Mutating a nanobody against a colicin D immunity protein domain

The starting design is a nanobody that sits against a largely helical face of its target, a colicin D immunity protein domain-containing protein. All structures and changes in binding described here are predicted, not measured.

Target sequence: MSIDLINLAKSAAKKEITADDFETKFFEGWRLEGESGVLAKDSKNIADCLYVIFDLAERYTSHPDRESYELDERALRAELEKALKNHGFL

Starting nanobody: EVQLVESGGGLVQPGGSLTLSCAASGFTFRLLMMAWYRQAPGKKRELVAFITSRRKTEYMDSVKGRFTISRDNAKNSVYLQMNSLRAEDTAVYYCAALNIRLREYSWGQGTLVTVSS

Co-folded model of the target and the binder:
């Protein structure tokens, strides 16, 4: 269920998991939910939130030599918190 | 609508190498997660590898170190380099795309890989 992806993002925002662990699990979870058709059944609010979070996960990097559009761990967590609050999950 | 055309399948001996290609059209390629799946006779289709537009990858355990997925965003193409092939790699290989905006999976027609002496 795509609420599991929302909960994963919450855990990352709350520093309960590492940013690297979030990245790995988020893309794996997205793929699995796409295969099963779960992503297609999400409410508009969940889908909109997850689209924002997907963009954040793609922009995250653990490398210190990052481009201006890329996010470090601190920025990722801040943006995750913002996205979750904006969609009513925090 | 995303359209996917695979190529590069064939017969190869154990220990050999093969490169699969998949050309995508009908949507903005950078908004597609790309993957290779395979299906052997009598078995379920299974993920082999996937790659995001920023080239973050996942591999099934049995192919790690032997297979490499890559993408060329300028050519709207994804590739699977298969090295050290084994008989158990024999399957029809499918290119797949997950459209992250439309949240839809699209599938190619498949290309057969046979690993046999």
């Amino acid at each position: 269920m795509s609420i599991d992806l929302i909960n994963l993002a919450k855990s990352a925002a709350k520093k309960e998991i590492t940013a690297d662990d979030f990245e790995t699990k988020f893309f794996e979870g997205w793929r699995l939910e796409g295969e099963s058709g779960v992503l297609a059944k999400d409410s508009k609010n969940i889908a909109d939130c997850l689209y924002v979070i997907f963009d954040l996960a793609e922009r995250y990097t653990s490398h210190p030599d990052r481009e201006s559009y890329e996010l470090d761990e601190r920025a990722l967590r801040a943006e995750l918190e913002k996205a979750l609050k904006n969609h009513g999950f925090l | 609508e995303v359209q996917l055309v695979e190529s590069g399948g064939g017969l190869v001996q154990p220990g050999g190498s093969l490169t699969l290609s998949c050309a995508a059209s009908g949507f903005t390629f950078r908004l597609l997660m790309m993957a290779w799946y395979r299906q052997a006779p009598g078995k379920k289709r299974e993920l082999v590898a996937f790659i995001t537009s920023r080239r973050k990858t996942e591999y099934m355990d049995s192919v790690k170190g032997r297979f490499t997925i890559s993408r060329d965003n300028a050519k709207n193409s994804v590739y699977l380099q298969m090295n050290s092939l084994r008989a158990e790699d024999t399957a029809v290989y499918y290119c797949a795309a997950l459209n992250i905006r439309l949240r839809e999976y699209s599938w190619g027609q498949g290309t057969l890989v046979t690993v046999s002496s």

Numbering runs sequentially along each chain and follows no antibody scheme. In the binder's CDR1 loop, M33 rests on target W30 and F54. In CDR2, T52, S53 and R54 hydrogen-bond to target E58, while K56 pairs with target E23. In CDR3, L98 meets target W30, I100 meets target Y51 and F54, R103 pairs with target D42, and Y105 covers target G34 and E35. Framework residues Y37 and L47 also touch the target, at E35 and R31 respectively.

In the mutant carrying S53Y, R54N and R103A, the predicted interaction with the target is weakened. Originally, binder S53 and R54 hydrogen-bond to target E58, and binder R103 forms a salt bridge with target D42. The mutant has no reliable pose, and with two loops altered together, no single mutation can be blamed. The starting design stays.

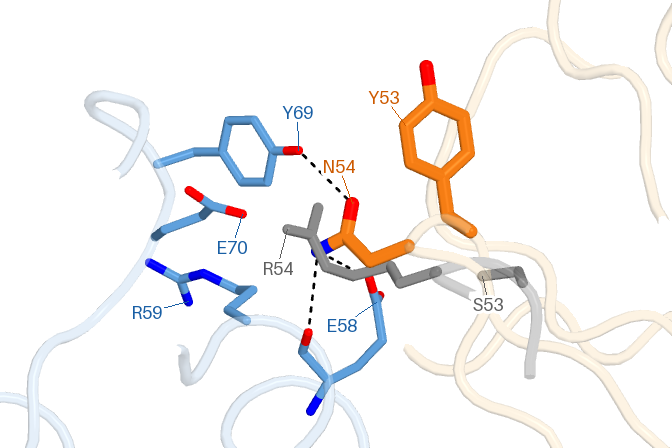
Binder R54N and S53Y near target E58, R59, Y69 and E70, with old side chains in gray, new ones in orange and target residues in blue. In every panel, a dashed line is a polar contact in that particular model; the discussion ignores those that don't recur across predictions.

Swapped into the starting design, R103T impairs predicted binding. The arginine lies along target L39 and A47 and reaches D42, whereas threonine is short, neutral and branched near the backbone. Without a dependable pose, it is unclear whether the cost comes from removing arginine or from adding threonine.

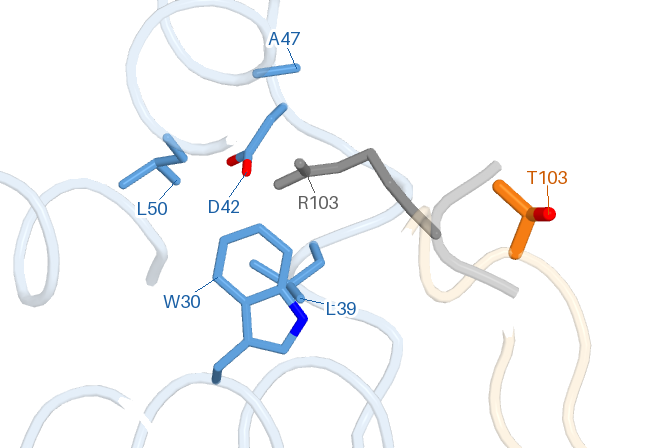
Binder R103T with target W30, L39, D42, A47 and L50.

The consequence of R103G is stronger predicted binding, and this becomes the best design so far. Glycine gives up the salt bridge and only grazes target G34, L39 and A40. Elsewhere, binder L31 gains contact with target Y51 and binder M33 with target R31, while binder S53 keeps only its backbone hydrogen bond to target E58. The salt bridge is evidently dispensable. Since threonine also removes it and fares worse, the benefit may come from glycine's small size or backbone freedom, which could let CDR3 settle differently.

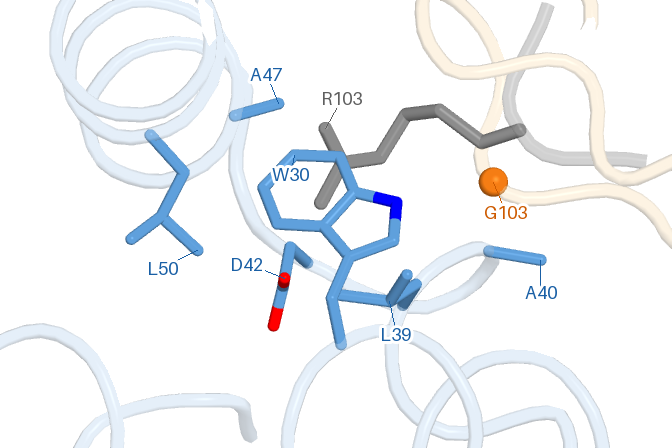
Binder R103G with target W30, L39, A40, D42, A47 and L50.

In the K56G mutant, the modelled interaction is greatly weakened. Binder K56 lies against target E23, F27 and E58, forms a salt bridge with E23, and hydrogen-bonds to the backbone of target Y60. The mutant cannot be placed with confidence. Lysine probably suits this spot because it offers both a hydrocarbon stem and a charged tip, and glycine has neither.

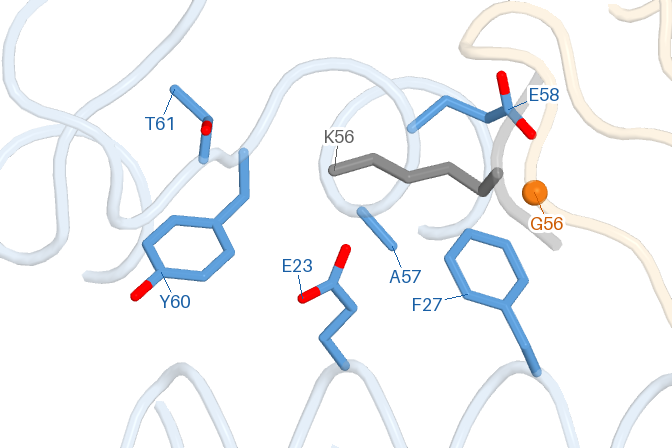
Binder K56G with target E23, F27, E58 and Y60.

Introduced into the best design so far, R54Q severely impairs predicted binding. Binder R54 makes a backbone hydrogen bond with target E58 and rests against target E58, R59 and Y69. No trustworthy pose emerges with glutamine. It could in principle keep a backbone bond, so the loss suggests that arginine's reach or charge matters.

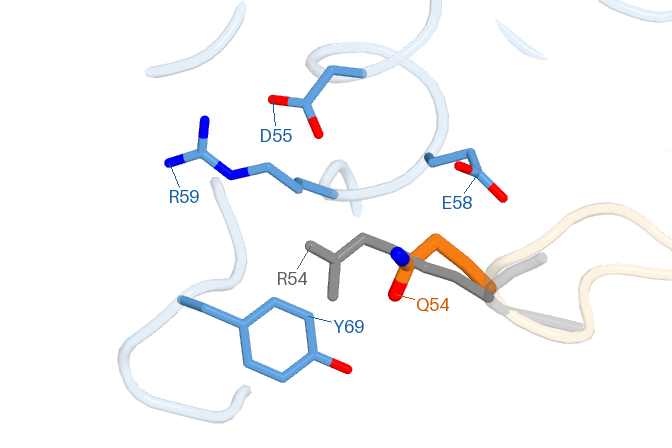
Binder R54Q laid onto the earlier design's pose, with target D55, E58, R59 and Y69.

The combined consequence of binder E58D, I100R and R101D is much weaker predicted binding. Beforehand, the binder's E58 sits near the like-charged target E28, its I100 nestles among target W30, Y51 and F54, and its R101 leans on target Y51. Putting a charge into that aromatic patch is a plausible cost, but the new pose is uncertain and the mutations are not separated.

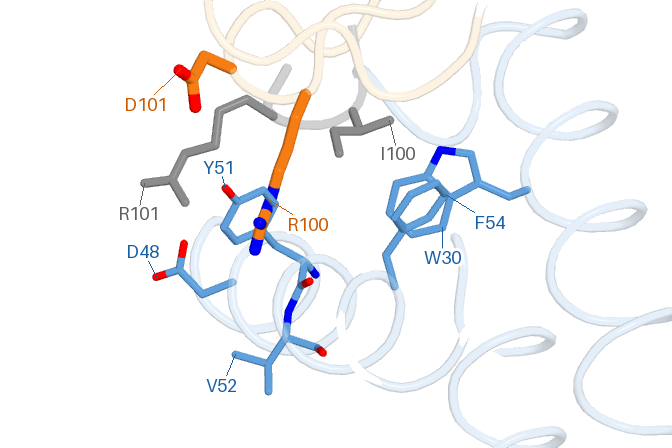
Binder I100R and R101D laid onto the earlier design's pose, with target W30, D48, Y51 and F54.

In the R55E mutant, the computed interaction is far weaker. Binder R55 has no persistent contact with the target, and the mutant has no clear pose, so contacts do not explain this. One possibility is that a new negative charge in CDR2 is unwelcome opposite a surface bearing target D55 and E58.

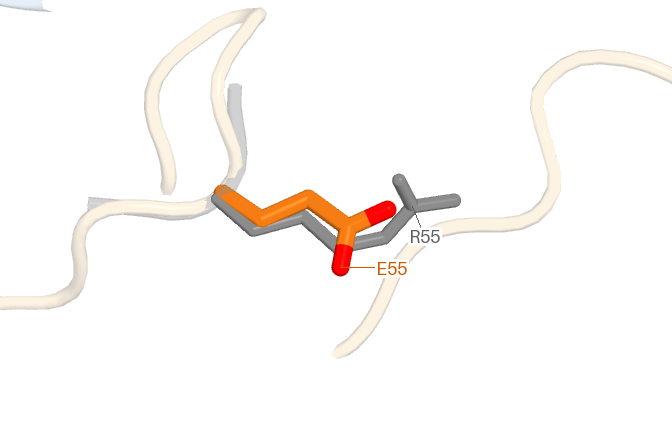
Binder R55E laid onto the earlier design's pose, with no target residue close enough to draw.

Swapped in together, L31I, G103E and Y105T sharply reduce predicted binding. In the best design so far, binder L31 touches target Y51, G103 skims the target around L39, and Y105 covers target G34 and E35. The mutations reshape the first side chain, add bulk and charge at the second, and remove the ring of the third. With no reliable pose, this mutant alone cannot tell those effects apart.

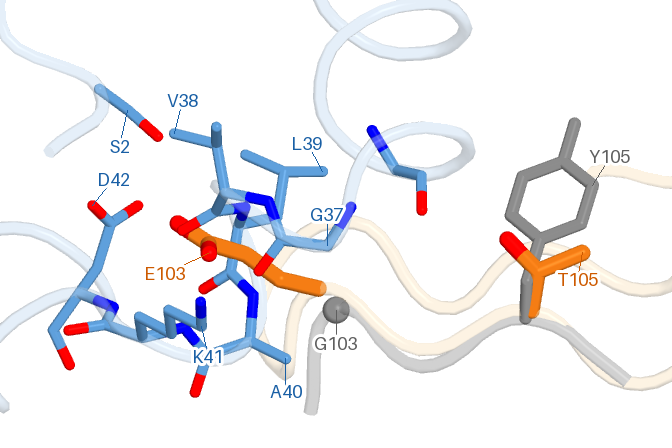
Binder G103E and Y105T laid onto the earlier design's pose, with target G34, L39, A40, K41 and D42.

The consequence of L31I alone is much weaker predicted binding, again without a settled pose. Isoleucine is as hydrophobic as leucine but branches closer to the backbone, which may disturb CDR1 or its contact with target Y51. This mutation is enough to produce a large loss like the previous one, although that does not show G103E or Y105T to be harmless.

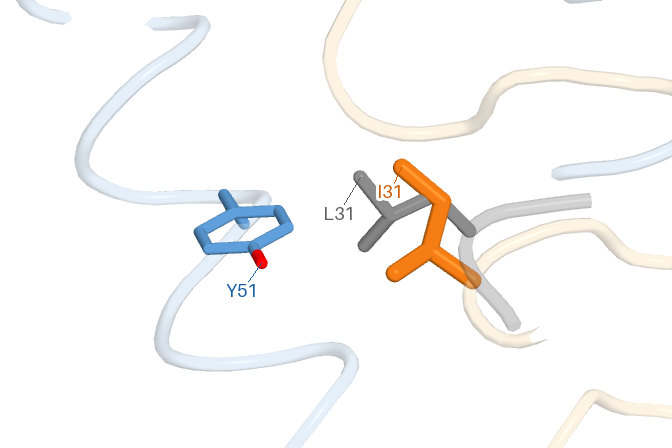
Binder L31I laid onto the earlier design's pose, beside target Y51.

In the L102R mutant, the predicted interaction is greatly weakened. Binder L102 only brushes target L39 and A40, and the arginine's position is uncertain. So light a contact does not account for the loss. Leucine may instead help CDR3 hold its shape.

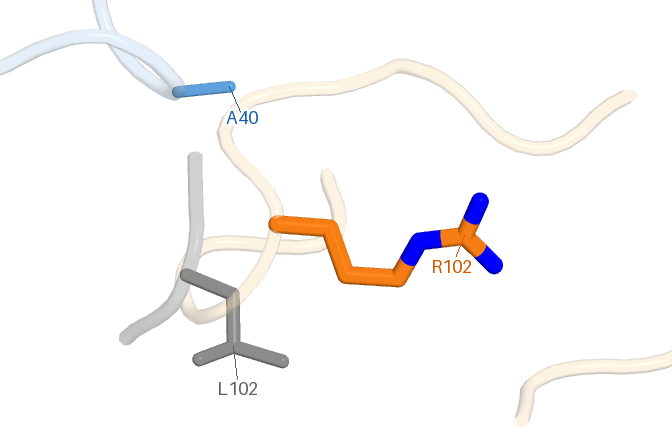
Binder L102R laid onto the earlier design's pose, beside target A40.

Placed in the best design so far, I100N severely impairs modelled binding. Isoleucine fits against the rings of target W30, Y51 and F54, while the mutant yields no convincing pose. Asparagine is similar in size, but its amide is costly to bury without hydrogen-bond partners, so this patch probably needs a nonpolar side chain.

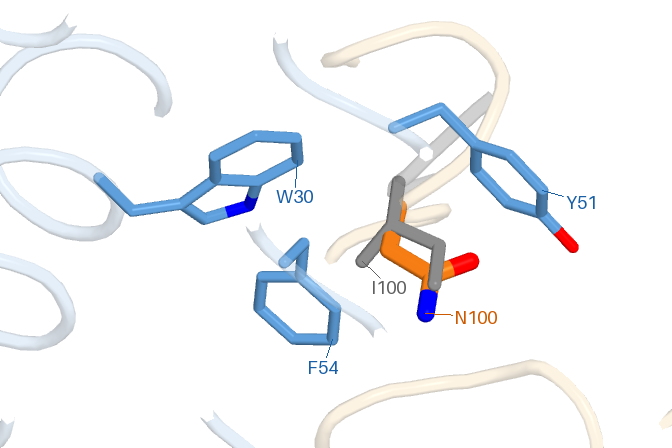
Binder I100N with target W30, Y51 and F54.

The consequence of Y105F is a large drop in predicted binding. Binder Y105 lies over target G34 and E35, where the glycine leaves room for a ring to approach the helix. Phenylalanine keeps the ring, yet the mutant cannot be positioned reliably. The hydroxyl seems to matter, but it makes no evident hydrogen bond to the target, so the reason remains open.

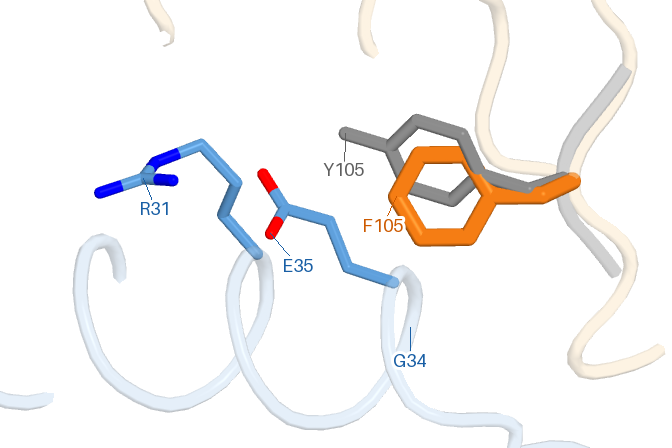
Binder Y105F laid onto the earlier design's pose, with target R31, G34 and E35.

In the S53P mutant, the predicted interaction is strengthened, and S53P joins R103G in the best design so far. Serine's backbone hydrogen bond to target E58 gives way to proline packing against target F54 and E58. Binder T52 also gains contact with target F54, and the binder's own E58 is no longer close to target E28. Proline restricts the backbone and presents a nonpolar ring, so it may hold CDR2 in a shape that fits the edge of the aromatic patch.

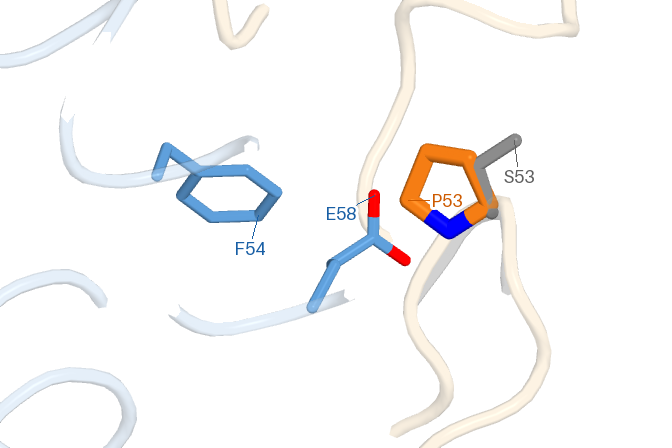
Binder S53P with target F54 and E58.

Swapped into this new design, R55G leaves predicted binding about the same and is not kept at this step. Arginine and glycine alike make only glancing contact with target E58. This suggests that the earlier R55E loss comes from adding negative charge more than from removing arginine, although that mutant lacks the proline.

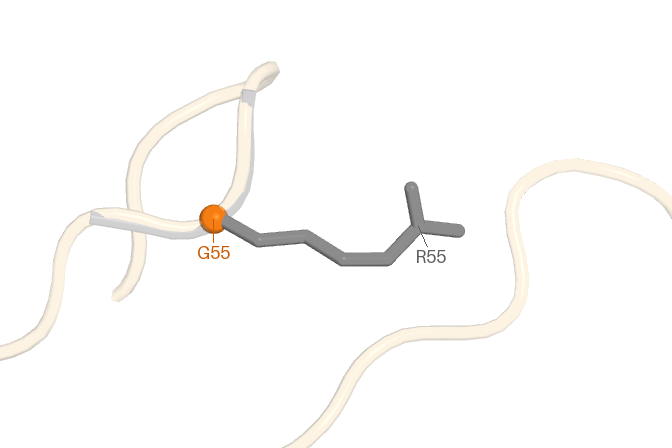
Binder R55G, with no target residue close enough to draw.

The consequence of Y105R is far weaker computed binding, with no dependable pose. A flexible, charged side chain replaces the ring over target G34 and E35. Arginine might seem a natural partner for that glutamate, but this result and Y105F together suggest that the position favors tyrosine's particular combination of ring and hydroxyl.

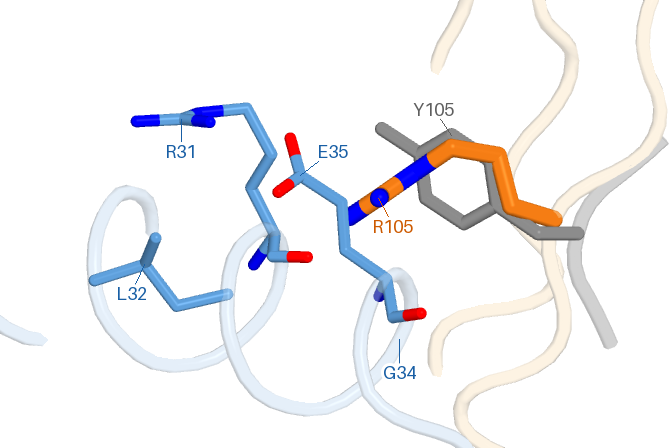
Binder Y105R laid onto the earlier design's pose, with target R31, L32, G34 and E35.

In the mutant combining T52V, R54S and Y105A, the predicted interaction is greatly weakened. Valine lacks the hydroxyl with which binder T52 can bond to target E58. Serine cannot supply the salt bridge that binder R54 now makes with target D55, and alanine removes the ring over target G34 and E35. Any of these could contribute, and the pose is too uncertain to say which.

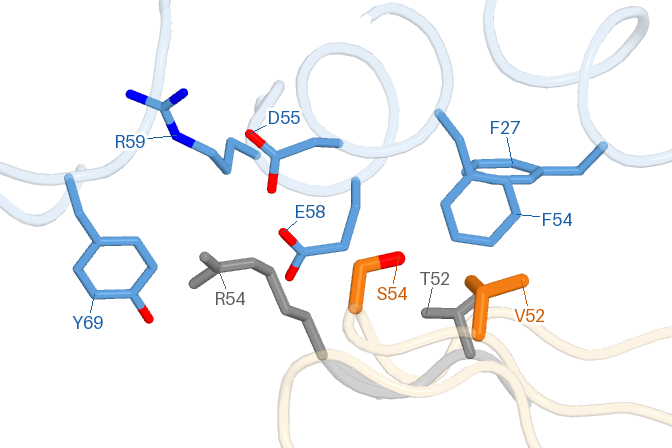
Binder R54S and T52V with target F27, F54, D55, E58, R59 and Y69.

Added to the best design so far, I100T, R101E and G103K severely impair predicted binding. Threonine offers less nonpolar surface to target W30, Y51 and F54, glutamate reverses the charge beside target Y51, and lysine adds a long side chain where glycine skims target G34, L39 and A40. These costs are inferred, since no clear pose emerges and none of the mutations is tested alone.

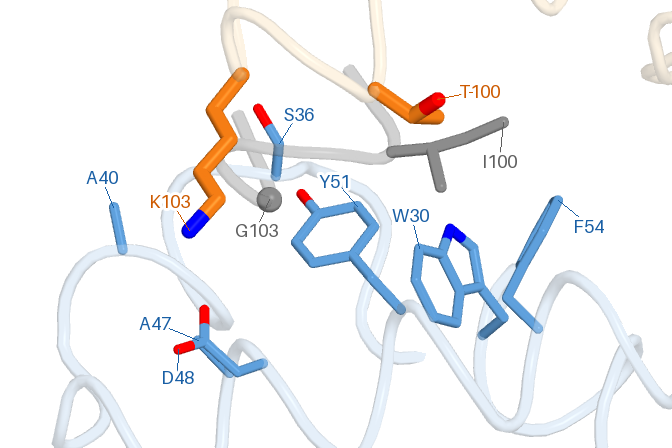
Binder I100T and G103K with target W30, A40, D48, Y51 and F54.

The joint consequence of F50E, T52Y and E104T is much weaker predicted binding. Binder position 50 trades packing against target F27 and R31 for a salt bridge with R31. Binder Y52 still touches target F27 and E58, but loses the hydrogen bond to E58 and the contact with target F54. Binder position 104 grazes target A40 either way.

Elsewhere, binder R54 and R101 gain salt bridges with target E58 and D48 respectively, though R54 also comes near the like-charged target R59. Binder M33 loses its packing against target F54, as does binder K56 against target E23 and F27. The new salt bridges apparently do not make up for the disturbed fit, and the mutant is set aside.

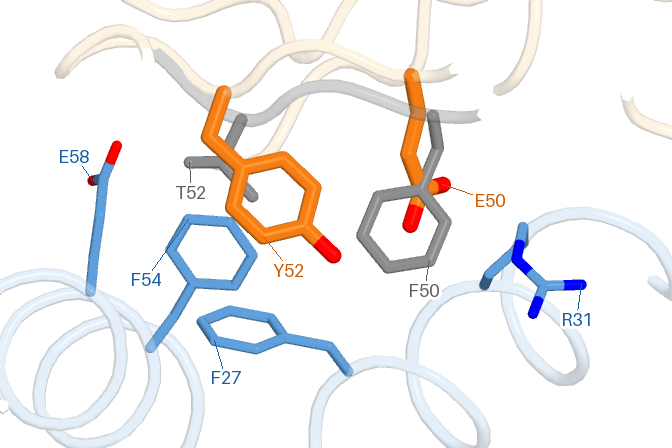
Binder T52Y and F50E with target F27, R31, F54 and E58.

In the mutant carrying binder M34I, R55G and E58S, the predicted interaction is strengthened, and all three mutations are kept. Binder positions 34 and 58 have no lasting target contact before or after, and position 55 still only brushes target E58. The changes appear elsewhere: binder M33 gains contact with target F27, binder F50 meets target E28, and binder R101 forms a salt bridge with target D48. Binder Y37 loses its hydrogen bond to target E35, and binder R54 leaves target Y69.

Because R55G alone changes little, the gain probably involves M34I, E58S or the combination. Isoleucine might adjust the packing beneath CDR1, and serine removes a negative charge facing an acidic target, but neither effect is isolated.

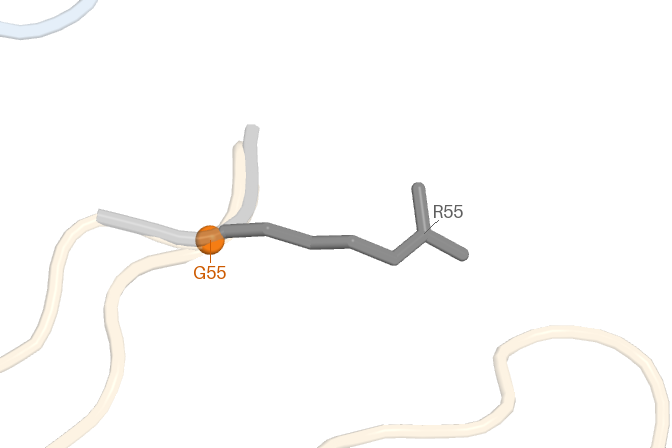
The binder's R55G mutation, with no target residue near enough to be shown.

This last mutant is the best design overall. It carries M34I, S53P, R55G, E58S and R103G, has a confidently modelled interface, and is predicted to bind far better than the starting design.

Final nanobody: EVQLVESGGGLVQPGGSLTLSCAASGFTFRLLMIAWYRQAPGKKRELVAFITPRGKTSYMDSVKGRFTISRDNAKNSVYLQMNSLRAEDTAVYYCAALNIRLGEYSWGQGTLVTVSS

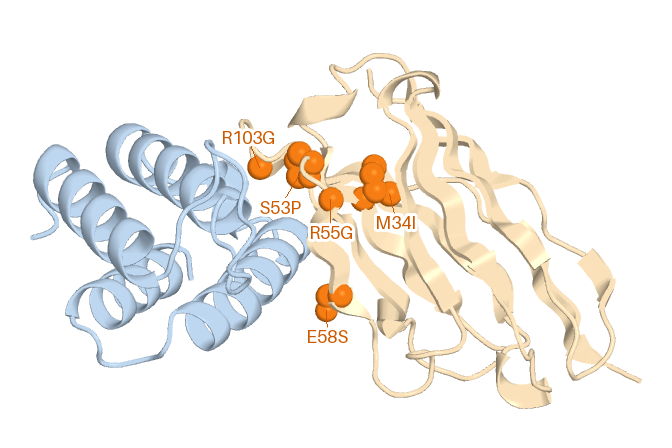
The whole final complex, with the target in pale blue, the binder in pale orange and side chains that differ from the start as orange spheres.

The predictions favor a binder that covers the target's aromatic residues F27, W30, Y51 and F54 with nonpolar side chains. Binder M33, F50, P53, L98 and I100 do this, with the most direct evidence coming from proline at 53 and isoleucine at 100. Around that patch, the favored design places long, positive side chains opposite acids: binder R54 with target D55, binder K56 with target E23, binder R101 with target D48, and framework R45 with target E35. Of these binder positions, only 54 and 56 are tested singly. Binder T52 and R54 hold target E58 through hydrogen bonds, and framework Y37 and L47 engage target R31.

The predictions also favor keeping the binder's leucines at 31 and 102 and its tyrosine at 105, with glycine at 103. They disfavor a polar side chain at binder position 100, a negative charge at 55, and shorter, neutral residues at 54 or 56. They also caution against giving up close packing for extra salt bridges, and against assuming that a conservative mutation or a lightly contacting position is safe.